# Side-chain swaps in a minibinder against YneQ

The surface of YneQ covered by this binder runs from the target's N-terminal strand across a group of aromatic residues and nearby loops to its lysine-rich C-terminal end. Every structure and binding outcome here comes from computation, and nothing has been measured.

Target sequence: MAFGLQREELQHWKAAVEDGEIAFLTHFWYDPRFPDVKTVTKVGCSNLSKLEAWGRRYGLKKEWIDHHNGYPHFDLMGTKQSEILKSENKMDQLEKLIKKGRNH

Starting binder, 91 residues: NEEGERFSPEEIRVLRRLLRALERFLRREEEEPDEEAEFRMVFRILEVLYRYPHIGRVIYRRMKREPGVDDLLDNVEIFRIIARIIKRLLQ

Structure prediction before any mutation:
Amino acid sequence: MAFGLQREELQHWKAAVEDGEIAFLTHFWYDPRFPDVKTVTKVGCSNLSKLEAWGRRYGLKKEWIDHHNGYPHFDLMGTKQSEILKSENKMDQLEKLIKKGRNH
Amino acid sequence: NEEGERFSPEEIRVLRRLLRALERFLRREEEEPDEEAEFRMVFRILEVLYRYPHIGRVIYRRMKREPGVDDLLDNVEIFRIIARIIKRLLQ
Repeated sequence: MAFGLQREELQHWKAAVEDGEIAFLTHFWYDPRFPDVKTVTKVGCSNLSKLEAWGRRYGLKKEWIDHHNGYPHFDLMGTKQSEILKSENKMDQLEKLIKKGRNH
Repeated sequence: NEEGERFSPEEIRVLRRLLRALERFLRREEEEPDEEAEFRMVFRILEVLYRYPHIGRVIYRRMKREPGVDDLLDNVEIFRIIARIIKRLLQ
């Protein structure tokens, strides 16, 4: 269950995905089966071949792509999340959430 | 039915308090959006879900069965659904 998605940030991500860009969206997450997973990064692209090729660079299998909501994406968590965000210069997304949790 | 959806008196008090906070936020959001208040509500919900695991499991289960819900809801949409779920659980 995704939390921390502001409307404008979500709409911006959806537009980027629809435009065929590899787009990153980092948010809070709640799943009582995995209480240690508190954040997730969605990496989406409407161009499936492009998304699959991008995922292969990081060892992500195409079968892991979630198609549920019409915005095809990988869900990144744990070590893979941090590693990929760092490699893609997107660590600011995760640091922003950590800062907001600290200031609560 | 849902025999695992009974709540202790403390859990009921927590649910009522959270529902009041959600309803207050949602009324104010219609007038003036407030990013800080939005994130305060996110953390308040998460704190309840983690501190009260039984509440967390029940709300999670109900969320997954909500008609028209998808994983890409914004905060305000999620708050409305959770408020609706809590209302049903308390009645």

Each candidate makes one or more swaps in the current lead, the best binder so far, and is compared with it. Swaps carry forward only when a candidate takes the lead.

## F39→M

Q: What does methionine do at position 39, in the binder's second helix?

A: It ranks lower. The phenylalanine lay against target G4, Q6, F28 and K100, while methionine reaches only G4. A salt bridge from binder E35 to target K100 also disappears.

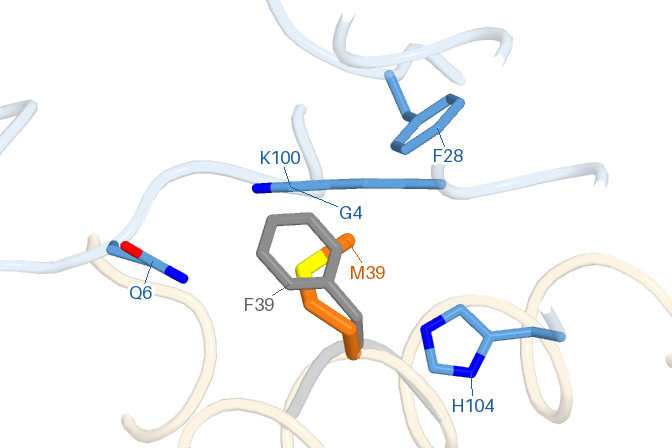
F39→M near target Q6, F28 and K100, with the old side chain gray, the new one orange and target residues blue. Only one of the repeated predictions is pictured each time, with dashes for its possible hydrogen bonds; the text counts only contacts that most of the models share.

## F43→L

Q: One turn along, what if leucine replaces the ring?

A: Predicted binding is essentially unchanged. Leucine gives up target K100 but keeps F28, G101 and H104, so a smaller hydrophobic group seems sufficient.

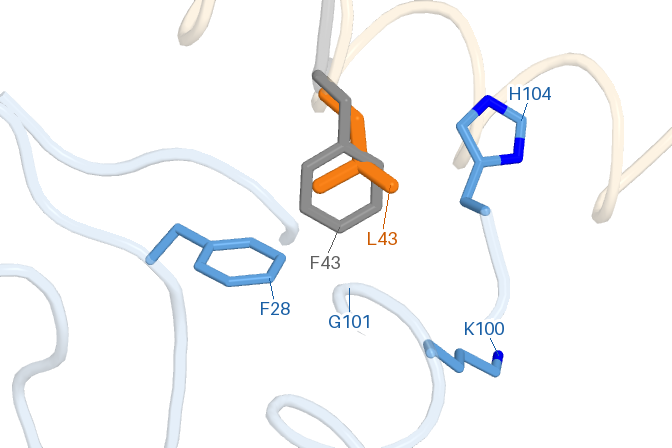
F43→L among target F28, K100, G101 and H104.

## L49→W, Y60→N and L72→S

Q: How do swaps in helix 2, helix 3 and the following loop combine?

A: The candidate comes out far behind in the prediction. Tryptophan keeps target Y30 but loses F3. Asparagine drops the tyrosine's packing on target Y30 and its hydrogen bonds to D31 and R33. Serine hydrogen-bonds to target N69 but abandons L10, W13 and K42. Any of these losses could matter.

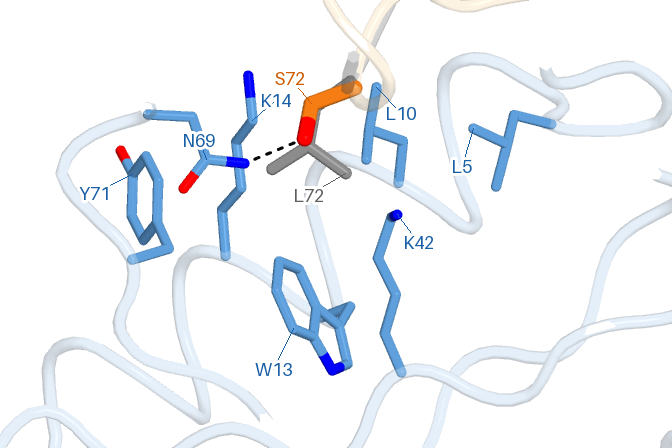
L72→S with target L10, W13, K42 and N69.

## G56→A

Q: What happens when this helix 3 glycine gains a methyl group?

A: The swap is predicted to destabilize the complex. Glycine only grazed target Y30, whereas alanine presses against it, and binder Y50 loses target P35. Space may be tight here.

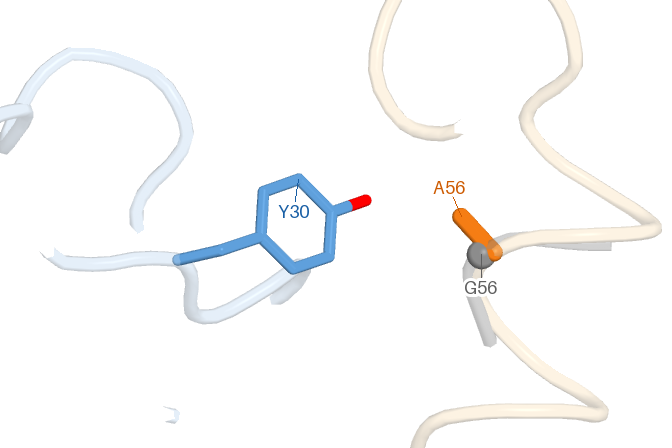
G56→A beside target Y30.

## D70→Q

Q: How does a longer, neutral side chain fare in the binder's loop?

A: It ranks about level. Aspartate hardly reached target N69. Glutamine packs against and hydrogen-bonds to target H68, with no evident benefit.

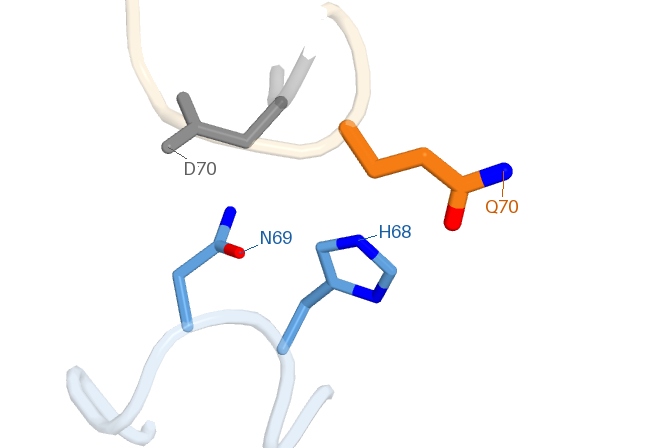
D70→Q near target H68 and N69.

## F39→I

Q: What about a branched side chain at 39?

A: The ranking holds steady. Isoleucine keeps target Q6 and adds H104, losing G4, F28 and K100. The ring therefore looks dispensable, though the contacts don't clearly explain why methionine fared worse.

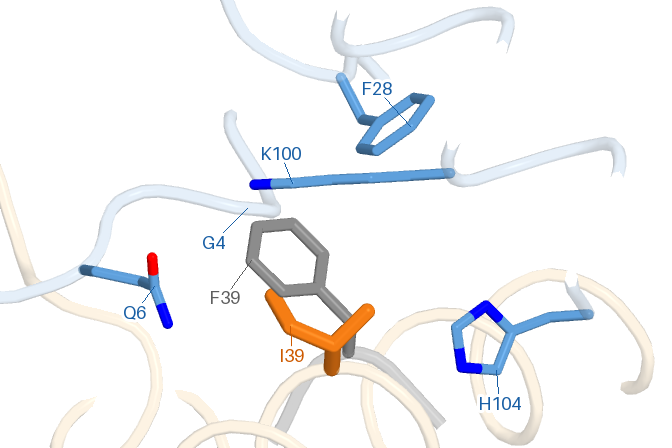
F39→I with target Q6, F28, K100 and H104.

## Y50→R

Q: What does arginine do in place of this helix 2 tyrosine?

A: Predicted binding is improved, and this becomes the current lead. Tyrosine rested on target Y30 and P35. Arginine keeps Y30, trades P35 for K38 and hydrogen-bonds to the backbone of W29. A long side chain with a hydrogen-bond donor at its tip can both pack and reach the backbone, which may explain the gain.

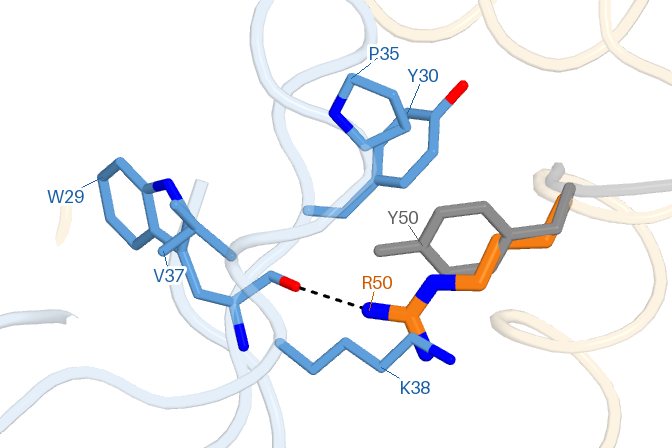
Y50→R with target W29, Y30, P35 and K38.

## N75→D

Q: What if this helix 4 amide becomes an acid?

A: It comes out ahead in the prediction and takes the lead, carrying R50 with it. Both residues pack on target G4 and L5 and hydrogen-bond to their backbone, so the local contacts don't explain the gain. A charged carboxylate may simply be a better acceptor for backbone NH groups.

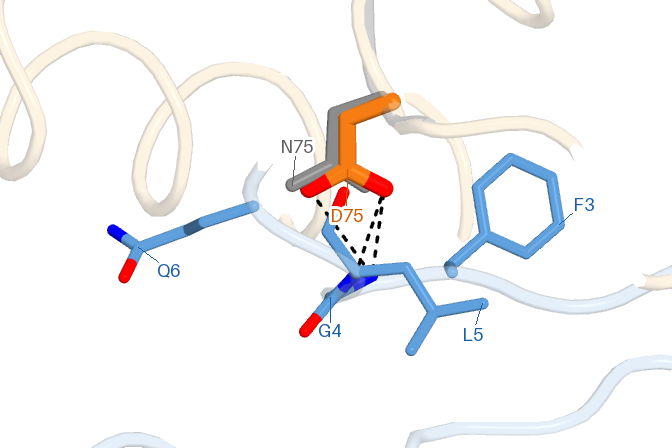
N75→D against target G4 and L5.

## D74→V

Q: How does valine fare at the neighboring loop position?

A: Predicted binding is sharply reduced. Both side chains touch target R7, but valine cannot complement its positive charge. Binder L46 also loses target F28, and binder L49 loses F3, suggesting that the disturbance spreads into the hydrophobic center.

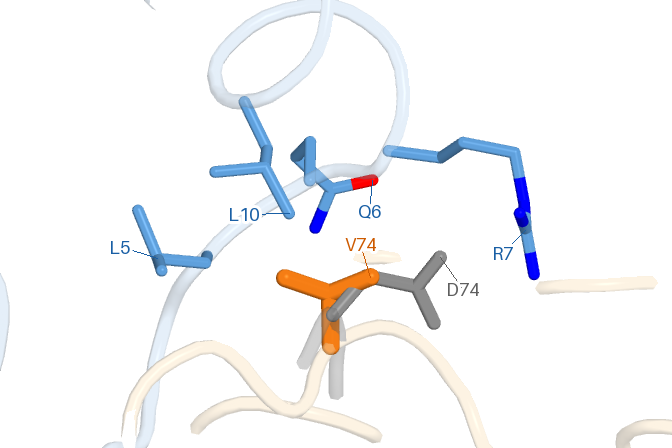
D74→V beside target R7.

## L73→Y

Q: What does an aromatic ring do at loop position 73?

A: The prediction barely moves. Leucine and tyrosine alike only brush target L5 and L10, so the extra bulk finds little to hold.

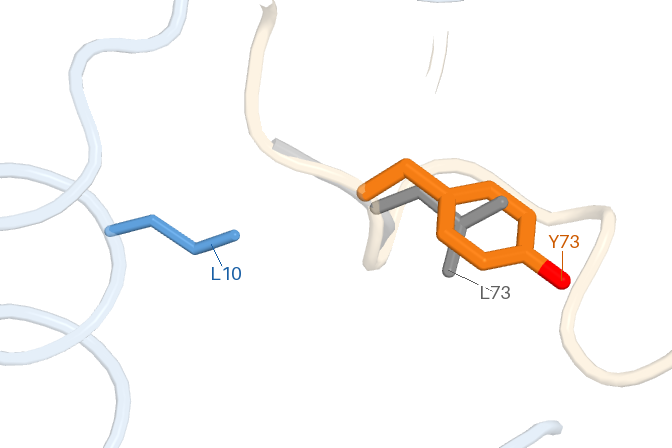
L73→Y near target L10.

## R40→K

Q: Does the choice of positive side chain matter here in helix 2?

A: The two rank about equally. Arginine leans on target H104 and lysine scarcely reaches it, so that contact appears expendable.

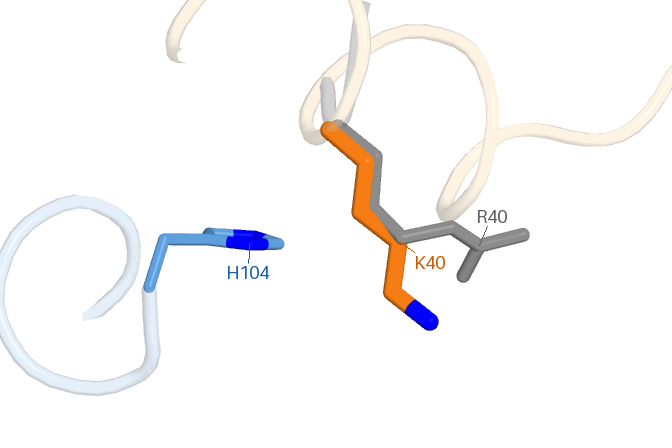
R40→K near target H104.

## E35→D

Q: What follows from shortening this helix 2 acid?

A: Predicted binding stays much the same. Aspartate keeps both the charge and the glutamate's contact with target Q6.

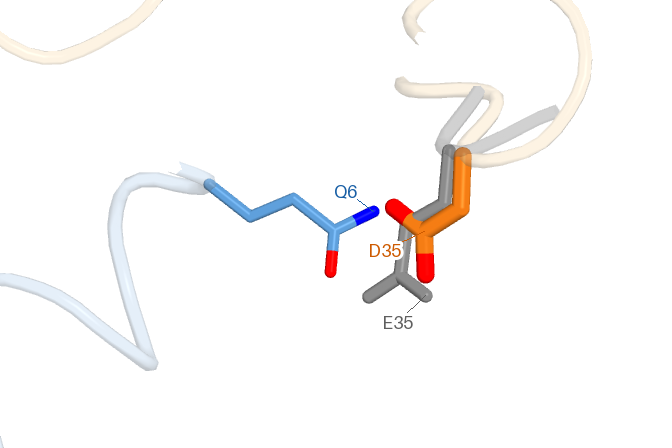
E35→D beside target Q6.

## L46→E, R50→F and D70→E

Q: How do two swaps in helix 2 and one in the loop fare together?

A: The candidate ranks lower. Glutamate at 46 loses target F28 and puts a charge beside hydrophobic F3. Phenylalanine packs on target Y30, P35 and K38 but cannot make arginine's hydrogen bond to W29. Glutamate at 70 gains target H68. The helix swaps are plausible causes, though neither is tested alone.

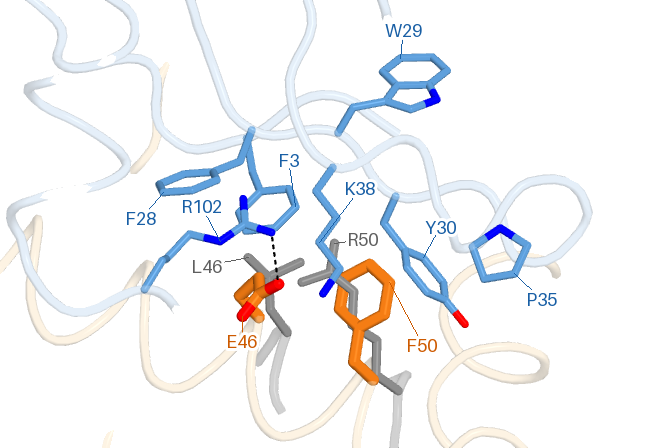
L46→E and R50→F with target F3, F28, W29 and Y30.

## L72→M

Q: What does a more flexible hydrophobic residue do at this loop position?

A: It draws level in the prediction. Methionine keeps target W13, K42 and N69, exchanging L10 and Y71 for H73. The site seems to accept either nonpolar shape.

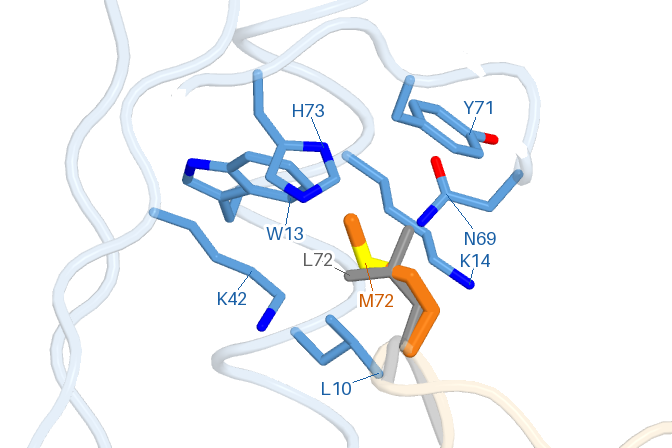
L72→M among target L10, W13, K42 and N69.

## D71→L

Q: What if this loop aspartate turns hydrophobic?

A: The ranking hardly shifts. Neither side chain does more than skim target N69, which probably leaves little to gain or lose.

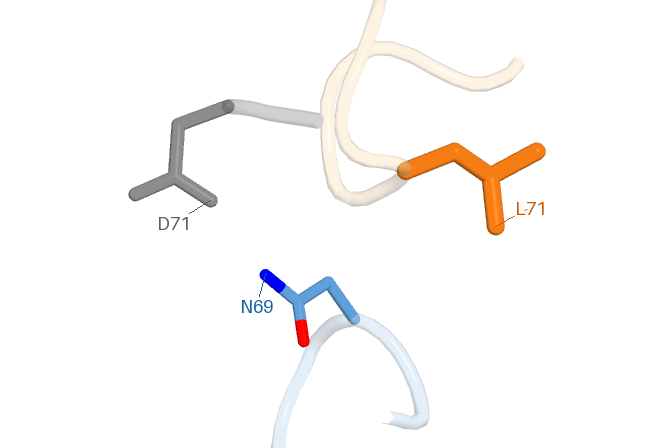
D71→L near target N69, with the old binder laid onto the new pose.

## G56→V

Q: How does valine compare with glycine in helix 3?

A: Predicted binding is reduced. Valine packs against target Y30, which glycine barely met, while binder R50 loses both Y30 and its hydrogen bond to W29. As with alanine, added bulk seems to disturb the neighboring contacts.

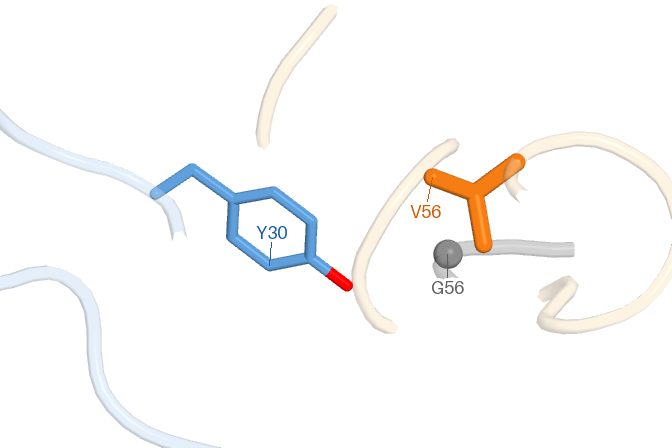
G56→V beside target Y30.

## I45→L

Q: Does the position of the branch matter at this helix 2 site?

A: There is no appreciable change in rank. Both isomers pack on target F3, offering similar hydrophobic surface.

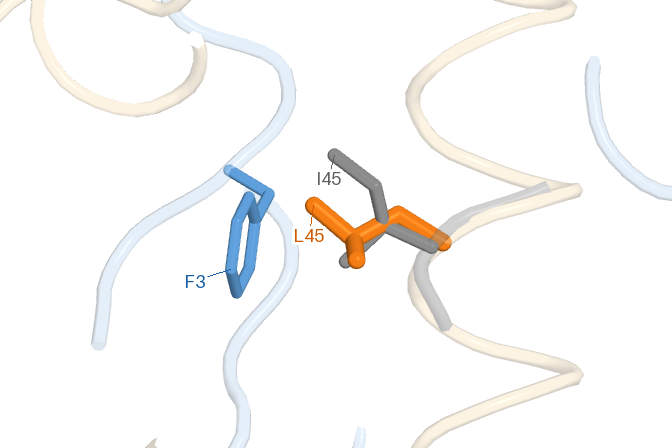
I45→L against target F3.

## F43→L, with R50 and D75 present

Q: What does leucine at 43 do in the current lead?

A: It again ranks about level. Contact with target K100 goes, while F28, G101 and H104 stay covered. Binder V42 picks up target G4 and F28, perhaps compensating.

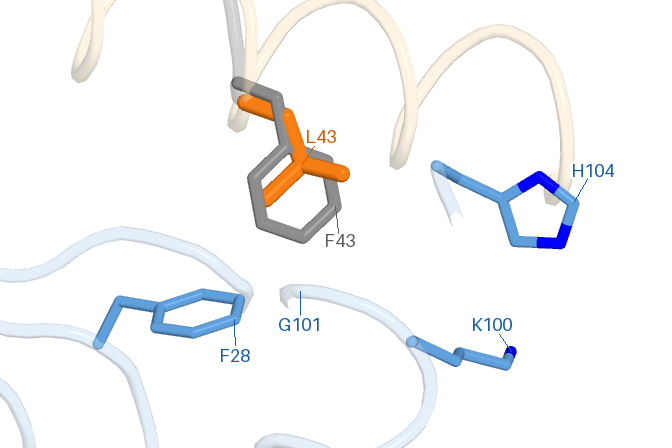
F43→L with target F28, K100, G101 and H104.

## F39→E, D70→T and L73→M

Q: What comes of an acid in helix 2 alongside two loop swaps?

A: The combination is predicted to stabilize the complex and takes the lead. Glutamate gives up target Q6 and F28, touches H104 and forms a salt bridge with K100, which binder E36 no longer makes. Threonine packs on target N69, which aspartate only grazed. Methionine, like leucine, hardly touches target L5 and L10. The new charge pair is a plausible contributor, but the credit cannot be assigned to one swap.

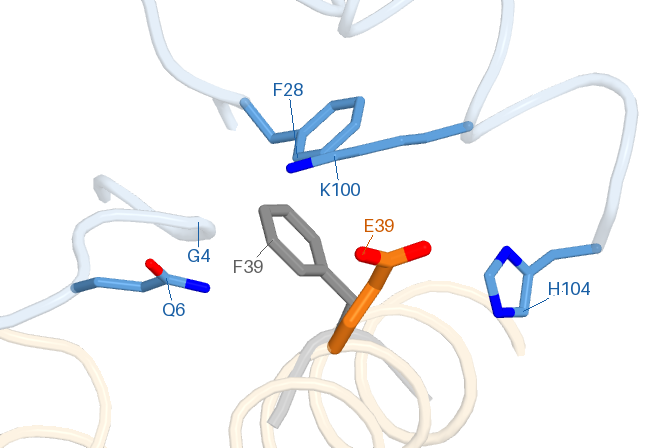
F39→E with target Q6, F28, K100 and H104.

## The resulting binder

The best design carries F39→E, Y50→R, D70→T, L73→M and N75→D. It ranks far above the starting binder, and its interface is predicted with confidence.

Its sequence: NEEGERFSPEEIRVLRRLLRALERFLRREEEEPDEEAEERMVFRILEVLRRYPHIGRVIYRRMKREPGVTDLMDDVEIFRIIARIIKRLLQ

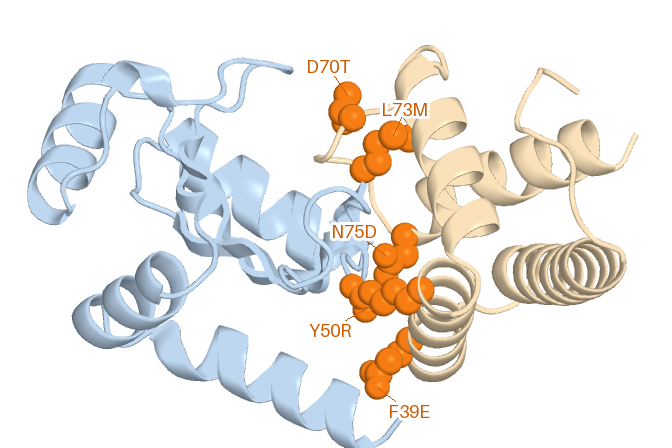
The whole complex, with the target pale blue, the binder pale orange and side chains that differ from the start as orange spheres.

## What YneQ wants from a binder

The predictions favor a hydrophobic center over target F3, F28 and Y30, supplied by binder F43, I45, L46, L49, I78 and I82. Leucine serves about equally at 43 and 45. Binder L72, or methionine there, covers target W13 and K42, while binder Y60 packs on target Y30 and hydrogen-bonds to D31 and R33.

Around that center, the models prefer specific polar partners: arginine at 50 for the backbone of target W29, aspartate at 75 for the backbone of G4 and L5, and aspartate at 74 facing R7. Glutamate at 39 pairs with target K100, though it was tried only alongside other swaps. Binder positions 35, 40, 70, 71 and 73 tolerate the single swaps tested.

The predictions argue against enlarging G56, putting valine at 74 and putting methionine at 39. Burying a charge at 46, losing the hydrogen-bond donor at 50, enlarging L49 and shrinking Y60 or L72 also look risky, although that evidence comes only from combined swaps.